The target was a DUF4625 domain-containing protein.

Target sequence: MKYLSCVLLFTTLLLVSSCKDNSTEATDEFSNVLTLGTGLNPQNLFQLTGEGTAFTKNTPIFFRLESKDDMAGSTVRIKIELKTNGTYGENKSFDFPNPQSYGHILLSSFTLDAAGSYRATGILVTGNKTLATKEFVVN

Starting minibinder: SQFYVNRFNESVERITQYQQDGDRPGAIREAREHIQVVKENAGQIEPRQVDAQLNLLGQLLEQLLQ

The two are predicted to dock like this:
Amino acid sequence: MKYLSCVLLFTTLLLVSSCKDNSTEATDEFSNVLTLGTGLNPQNLFQLTGEGTAFTKNTPIFFRLESKDDMAGSTVRIKIELKTNGTYGENKSFDFPNPQSYGHILLSSFTLDAAGSYRATGILVTGNKTLATKEFVVN
Amino acid sequence: SQFYVNRFNESVERITQYQQDGDRPGAIREAREHIQVVKENAGQIEPRQVDAQLNLLGQLLEQLLQ
């Protein structure tokens, strides 16, 4: 009768939920995220240190770009826009090849020589695909 | 392995200091020198670390030469 069916349905639904949690695909493990920091972890150069959004001019700004797309063998553009009168406009761009061993992750750095409010945008050049953005300031 | 990680970190710190001092030639010199250190000692460094260090130093050098 009805009670046995309800118990079985609850148990079945719980098992289905558990199975999905263990079925990891490569795209599910990565997000489109741009993170900035003041350095790299000496023990793991795929991790930033000093994560934040405020930096010093003429000092390398380190970034970690994560992508749902495999970026191996591709070129990534970091487009830097400067905020002037409340509006972002293109200031500089940096192109970075992504080594095969990096795959979905690119770490590198850039330096800016002027104080201001900026926005960095990670772009996968081949498809002109915008991956992620991050706003920051340079003092 | 830790020795070369420490040397890499110290090199990046020196490059940063040269840039803050306005000493672009010093920054270029340091980057070139440490690229050679990594290449010459690649057999004693974990391969993924070699790739990461060379990629970072290479990009710093490229930007300094512009």

All structures and binding effects described here were predicted by computation, not measured.

## Round 1: Ala52 to Leu

The binder's Ala52, on helix 3, sat against the target's loop residues Leu45, Phe46 and Tyr102. Per the model, changing it to Leu probably raised affinity a great deal. Leucine kept those neighbours and added a backbone hydrogen bond with Tyr102. Elsewhere, binder Val5 reached target Leu45, while binder Gln2 and Gln59 bonded to the target backbone at Pro42 and Asp95, respectively. The larger side chain likely filled hydrophobic space that alanine had left empty. This variant became the parent.

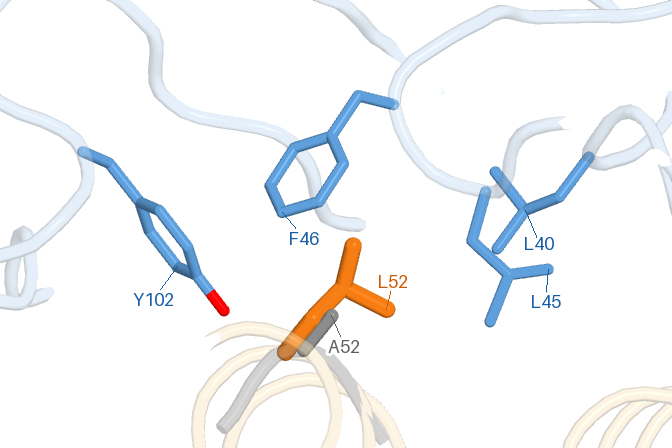
Ala52 to Leu, with the old side chain gray, the new one orange, and target Leu40, Leu45, Phe46 and Tyr102 blue. Here and below, any dashes link polar atoms that lie close in one sampled model; only those that persist from model to model count as bonds in the text.

## Round 2: Arg48 to Glu

Binder Arg48, a turn earlier on helix 3, lay against target Phe46. The Glu variant was predicted to associate far less readily than the parent. It could not be placed reliably on the target, so the cause was uncertain, though glutamate both shortens the side chain and reverses its charge.

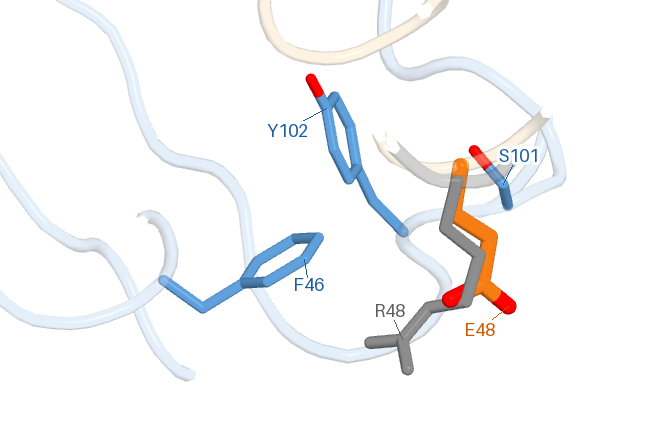
Arg48 to Glu, beside target Phe46, Ser101 and Tyr102.

## Round 3: Leu56 to Asp

In the middle of helix 3, binder Leu56 touched target Leu40, Phe62 and Ser108. Were the binder to take on Asp here, the expected result would be a severe loss of binding. No dependable bound arrangement emerged. Burying a carboxylate among largely nonpolar neighbours was probably too costly.

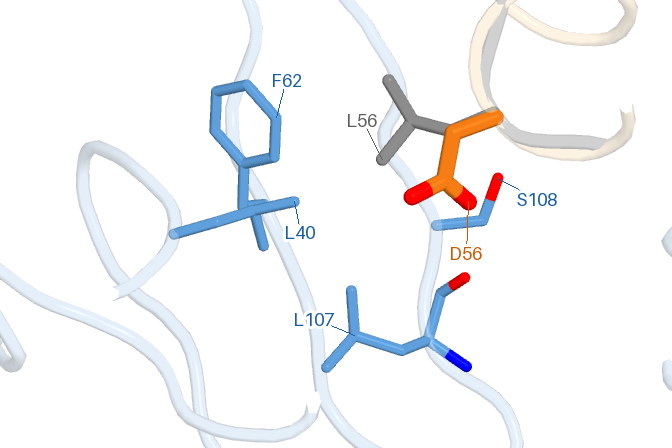
Leu56 to Asp, overlaid on the parent's pose near target Leu40, Phe62, Leu107 and Ser108.

## Round 4: Gln20 to Tyr

Binder Gln20, on helix 1, formed a hydrogen bond with target Thr59. Computed binding for the Tyr substitution was essentially unaltered. The ring rested against target Thr56 and Thr59, while binder Gln59 lost its bond to the target's Asp95 backbone. New packing may have offset the lost polar contacts, and the parent was kept.

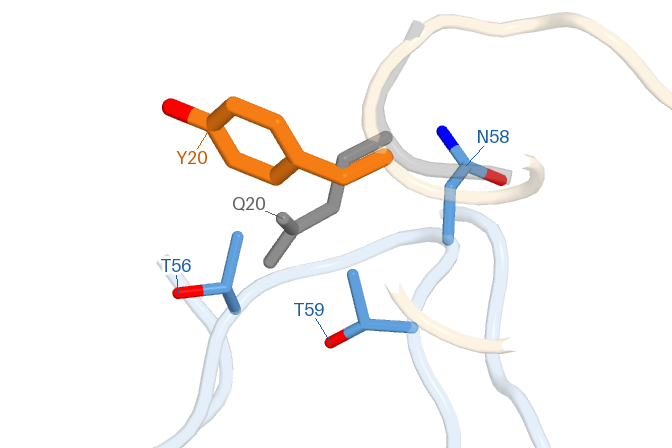
Gln20 to Tyr, with target Thr56, Asn58 and Thr59.

## Round 5: Leu56 to Gly

This substitution removed the binder side chain that met target Leu40, Phe62 and Ser108. According to the model, it probably lowered affinity sharply, and no trustworthy complex was obtained. Since glycine carries no charge, losing leucine's packing may be damaging enough, although glycine could also have loosened the helix.

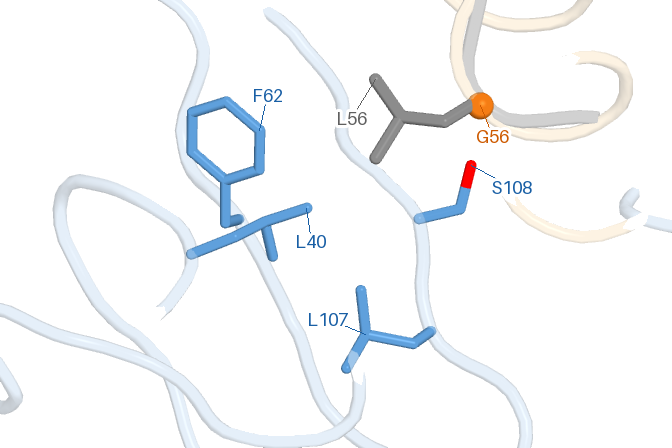
Leu56 to Gly, superimposed on the parent's pose with target Leu40, Phe62, Leu107 and Ser108.

## Round 6: Gln63 to Val

Near the end of helix 3, binder Gln63 lay against target Phe94 and Phe110 and hydrogen-bonded to the backbone of Ser109 and Thr111. The Val variant was modelled as associating much less readily than the parent. Its placement was unresolved, but a short, branched hydrocarbon cannot make those bonds and would presumably struggle to reach the rings.

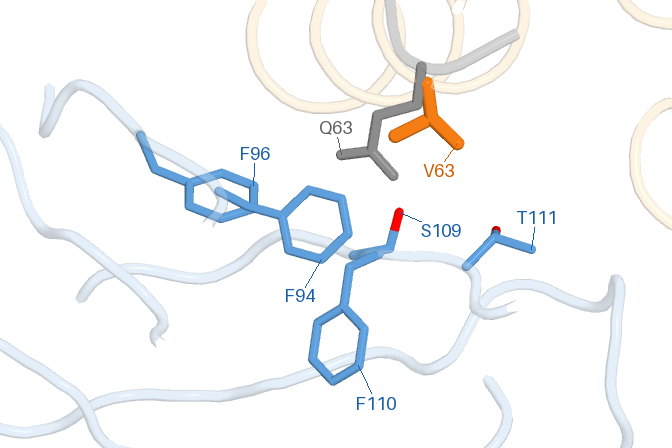
Gln63 to Val, laid over the parent's pose beside target Phe94, Phe96, Ser109, Phe110 and Thr111.

## Round 7: Leu52 to Trp

Binder Leu52 occupied the space among target Leu45, Phe46 and Tyr102. Were it replaced by Trp, a large loss of binding would be predicted. The variant found no convincing position on the target. Room for leucine probably did not extend to an indole, suggesting an upper limit on size here.

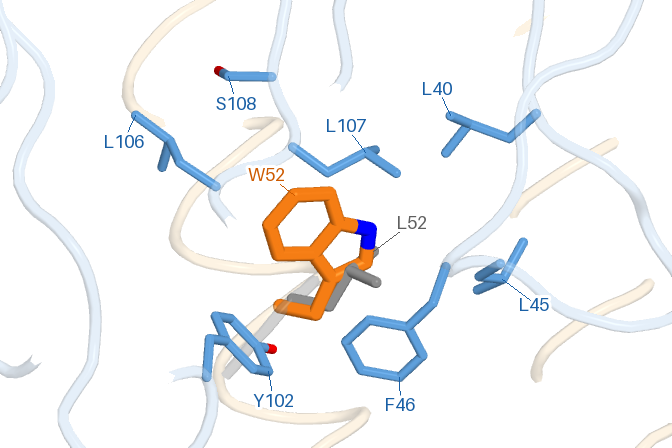
Leu52 to Trp, overlaid on the parent's pose among target residues including Leu40, Leu45, Phe46 and Tyr102.

## Round 8: Phe8 to Leu

On helix 1, binder Phe8 leaned on target Leu45. The calculation for Leu gave weaker binding. The Leu45 contact survived, and binder Gln20 even gained a hydrogen bond to the target's Lys57 backbone, so the contacts did not explain the decline. Perhaps the broader ring covered the loop better.

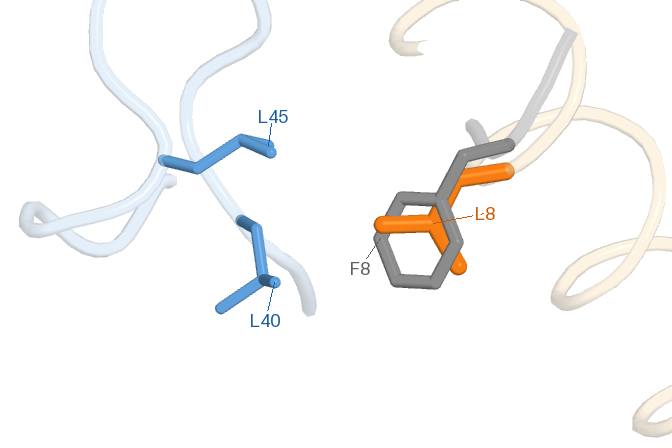
Phe8 to Leu, next to target Leu40 and Leu45.

## Round 9: Leu56 to Met

Methionine kept a hydrophobic side chain where binder Leu56 had faced target Leu40, Phe62 and Ser108. Per the model, it probably reduced affinity, though less drastically than Asp or Gly. It retained those partners and also reached target Leu107. Nonpolar bulk seemed necessary here, with branched leucine fitting better than a longer, more flexible chain.

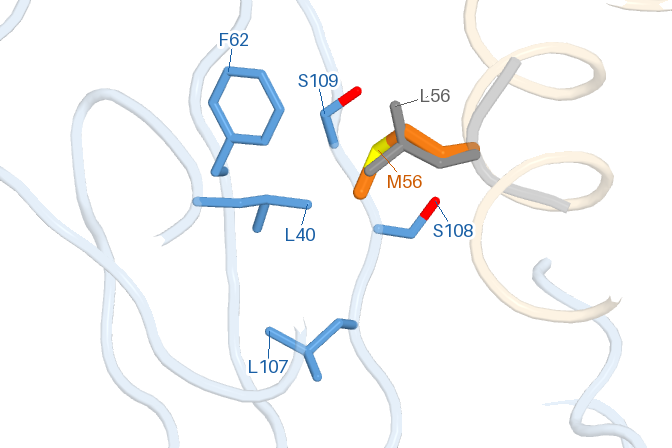
Leu56 to Met, with target Leu40, Phe62, Leu107, Ser108 and Ser109.

## Round 10: Leu60 to Ala

Binder Leu60, on helix 3, rested on target Pro60. The Ala variant was expected to associate far less readily than the parent. No reliable docking geometry resulted. A methyl group likely left a gap over the proline ring.

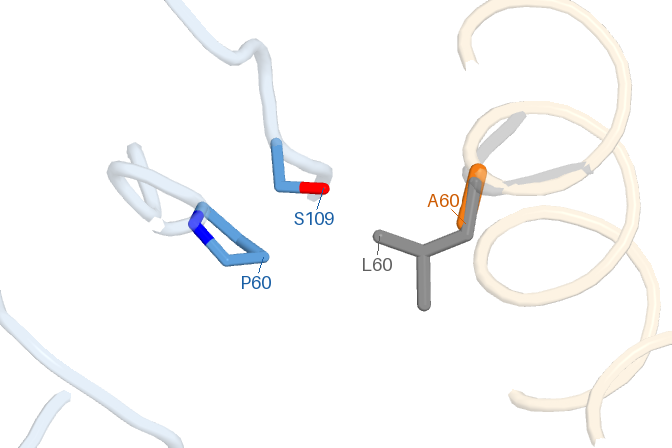
Leu60 to Ala, superimposed on the parent's pose near target Pro60 and Ser109.

## Round 11: Leu60 to Met

The same binder leucine, in contact with target Pro60, was next exchanged for Met. With this substitution, the predicted result was an improvement in binding. Met60 stayed on Pro60, and binder Leu56 gained a contact with target Ser109. Taken with alanine, this suggested a need for nonpolar reach, with methionine perhaps letting the helix settle more closely. The variant became the parent, carrying Leu52 and Met60.

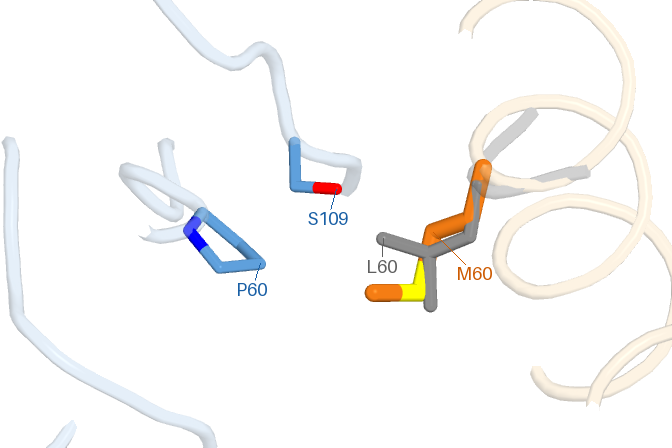
Leu60 to Met, beside target Pro60 and Ser109.

## Round 12: Asn55 to Asp

Binder Asn55, on helix 3, touched target Pro99 and hydrogen-bonded to the Pro97 backbone. Computed binding with Asp was much weaker. Aspartate gave up those contacts and only grazed target Tyr102. Binder Arg48 also lost its bond to the target's Ser101 backbone, and binder Leu56 traded target Ser109 for Leu40. Proline's backbone can only accept a hydrogen bond, so replacing a donor amide with a carboxylate probably turned attraction into repulsion.

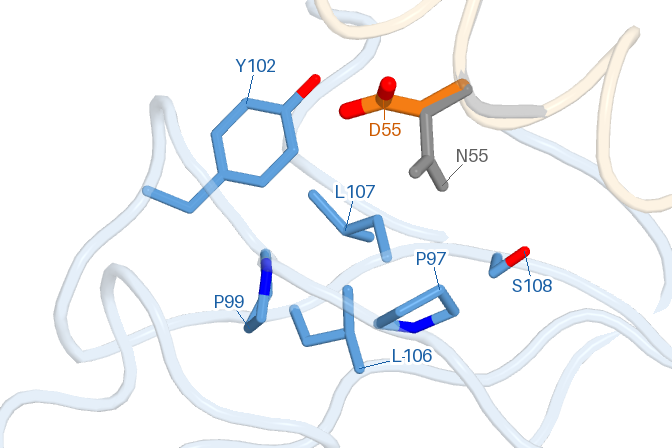
Asn55 to Asp, with target residues including Pro97, Pro99 and Tyr102.

## Round 13: Arg48 to Glu

This substitution recurred in the Met60 parent, where binder Arg48 met target Phe46 and bonded to the Ser101 backbone. The model indicated that Glu probably lowered affinity, less steeply than in round 2. Glutamate still touched Phe46, but the hydrogen bond disappeared, as did binder Leu56's contact with target Ser109. Arginine's long reach to the backbone likely mattered.

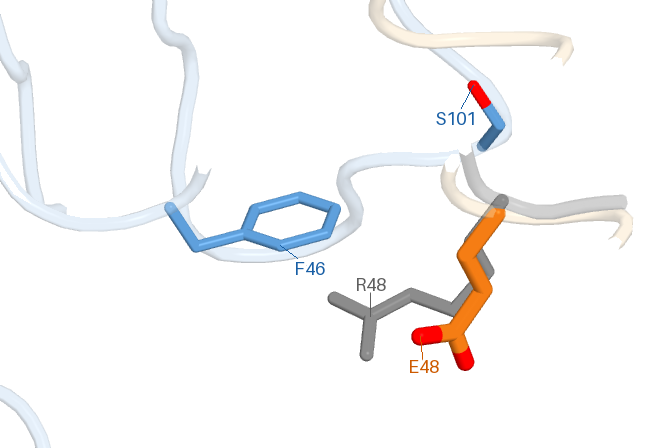
Arg48 to Glu, near target Phe46 and Ser101.

## Round 14: Val12 to Leu

Binder Val12, on helix 1, contacted target Phe62. The Leu variant was predicted to associate about as readily as the parent. It reached target Leu40 as well as Phe62, but the added contact brought no evident benefit. The site apparently tolerated either aliphatic residue, and Val12 stayed.

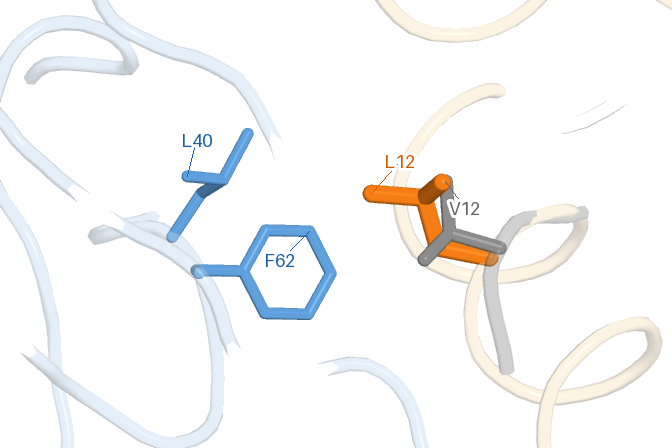
Val12 to Leu, with target Leu40 and Phe62.

## Round 15: Asn9 to Val

Binder Asn9, also on helix 1, sat against target Pro42. Were the binder to take on Val, the modelled result would be better binding. Valine kept the proline contact, and binder Val12 and Leu56 each gained target Leu40. Binder Gln20 now touched target Thr59 without bonding to it, Leu56 left target Ser109, and binder Gln59 lost its bond to the target's Asp95 backbone. A nonpolar group probably suited the proline ring better than an amide, though the wider shifts may have contributed. Val9 was carried forward with Leu52 and Met60.

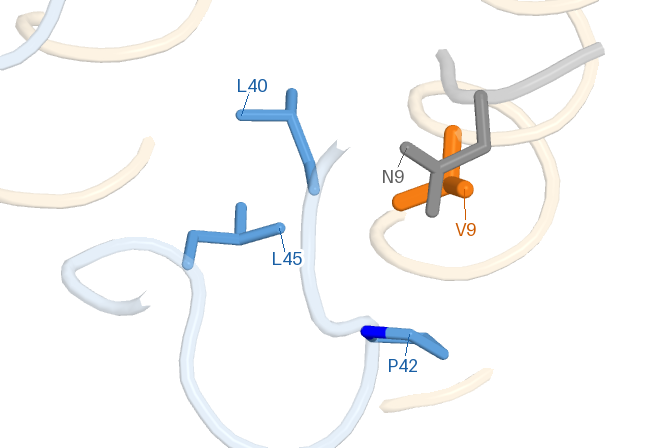
Asn9 to Val, beside target Leu40, Pro42 and Leu45.

## Round 16: Arg48 to His

In this parent, binder Arg48 still engaged target Phe46 and the Ser101 backbone. Weaker binding was computed for His. The ring retained Phe46 but missed the backbone bond. Nearby, binder Gln49 left target Leu45, and binder Asp51 lost its hydrogen bonds with target Ser101 and Tyr102, merely touching the serine. Like glutamate, histidine was probably too short to secure this loop.

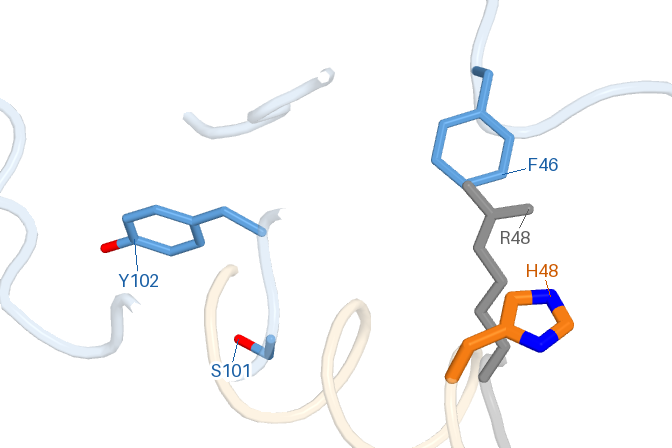
Arg48 to His, with target Phe46, Ser101 and Tyr102.

## Round 17: Leu52 to Lys

Lysine went in where binder Leu52 met target Leu45, Phe46 and Tyr102. Per the model, affinity probably fell a long way. Lys52 still touched the aromatic residues but lost Leu45 and the backbone bond with Tyr102. Binder Arg48, Gln49 and Leu56 also parted from target Phe46, Leu45 and Leu40, respectively. A charge in this hydrophobic site likely unsettled the surrounding stretch of helix.

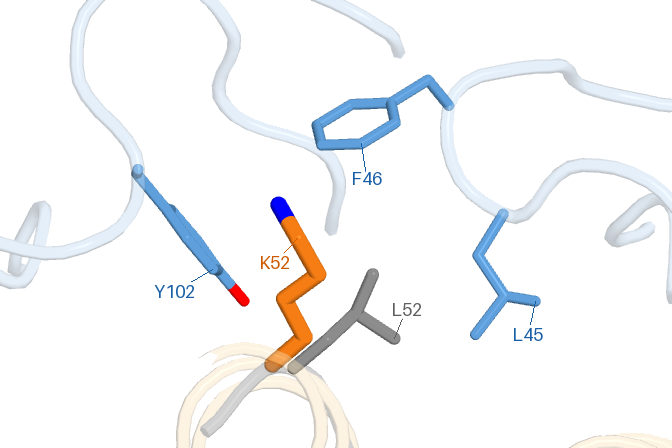
Leu52 to Lys, among target Leu45, Phe46 and Tyr102.

## Round 18: Gln20 to Tyr

Tyr was tried again at binder Gln20, which now touched target Thr59 without a hydrogen bond. The variant was expected to associate roughly as readily as the parent. The ring again met target Thr56 and Thr59, and binder Gln59 regained its bond to the target's Asp95 backbone. This position seemed permissive, and Gln20 was retained.

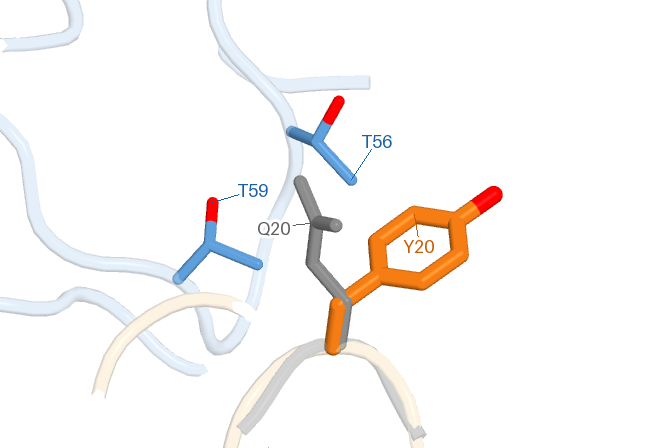
Gln20 to Tyr, next to target Thr56 and Thr59.

## The best design and what the target wants

The highest-ranked design combined Asn9 to Val, Ala52 to Leu and Leu60 to Met. It was predicted to bind far better than the start, with a confidently modelled interface.

Final sequence: SQFYVNRFVESVERITQYQQDGDRPGAIREAREHIQVVKENAGQIEPRQVDLQLNLLGQMLEQLLQ

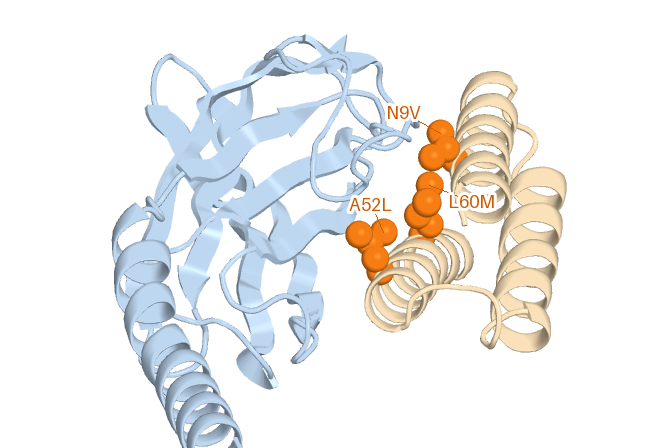
The whole final complex, with the target pale blue, the binder pale orange, and the side chains that differ from the start as orange spheres.

The predictions favor a hydrophobic stripe along the binder's helix 3: Leu52 among target Leu45, Phe46 and Tyr102; Leu56 against target Leu40, Phe62 and Ser108; and Met60 over target Pro60. Leucine at 52 gave the largest predicted gain. Shape appeared to matter as well as hydrophobicity, since methionine outranked leucine at 60 but trailed it at 56.

Around that stripe, they favor side chains able to donate hydrogen bonds to the target backbone: binder Arg48 near target Ser101, Gln63 near Ser109 and Thr111, and Asn55 near Pro97 and Pro99, although the Asn55 bond was absent from the final model. On helix 1, they favor aromatic Phe8 against target Leu45 and nonpolar Val9 against Pro42, while positions 12 and 20 tolerated the larger residues tried.

The predictions argue against charge at binder positions 52 and 56, very small residues at 52, 56 or 60, tryptophan's bulk at 52, acids at 48 or 55, and shorter replacements for Phe8, Arg48 or Gln63.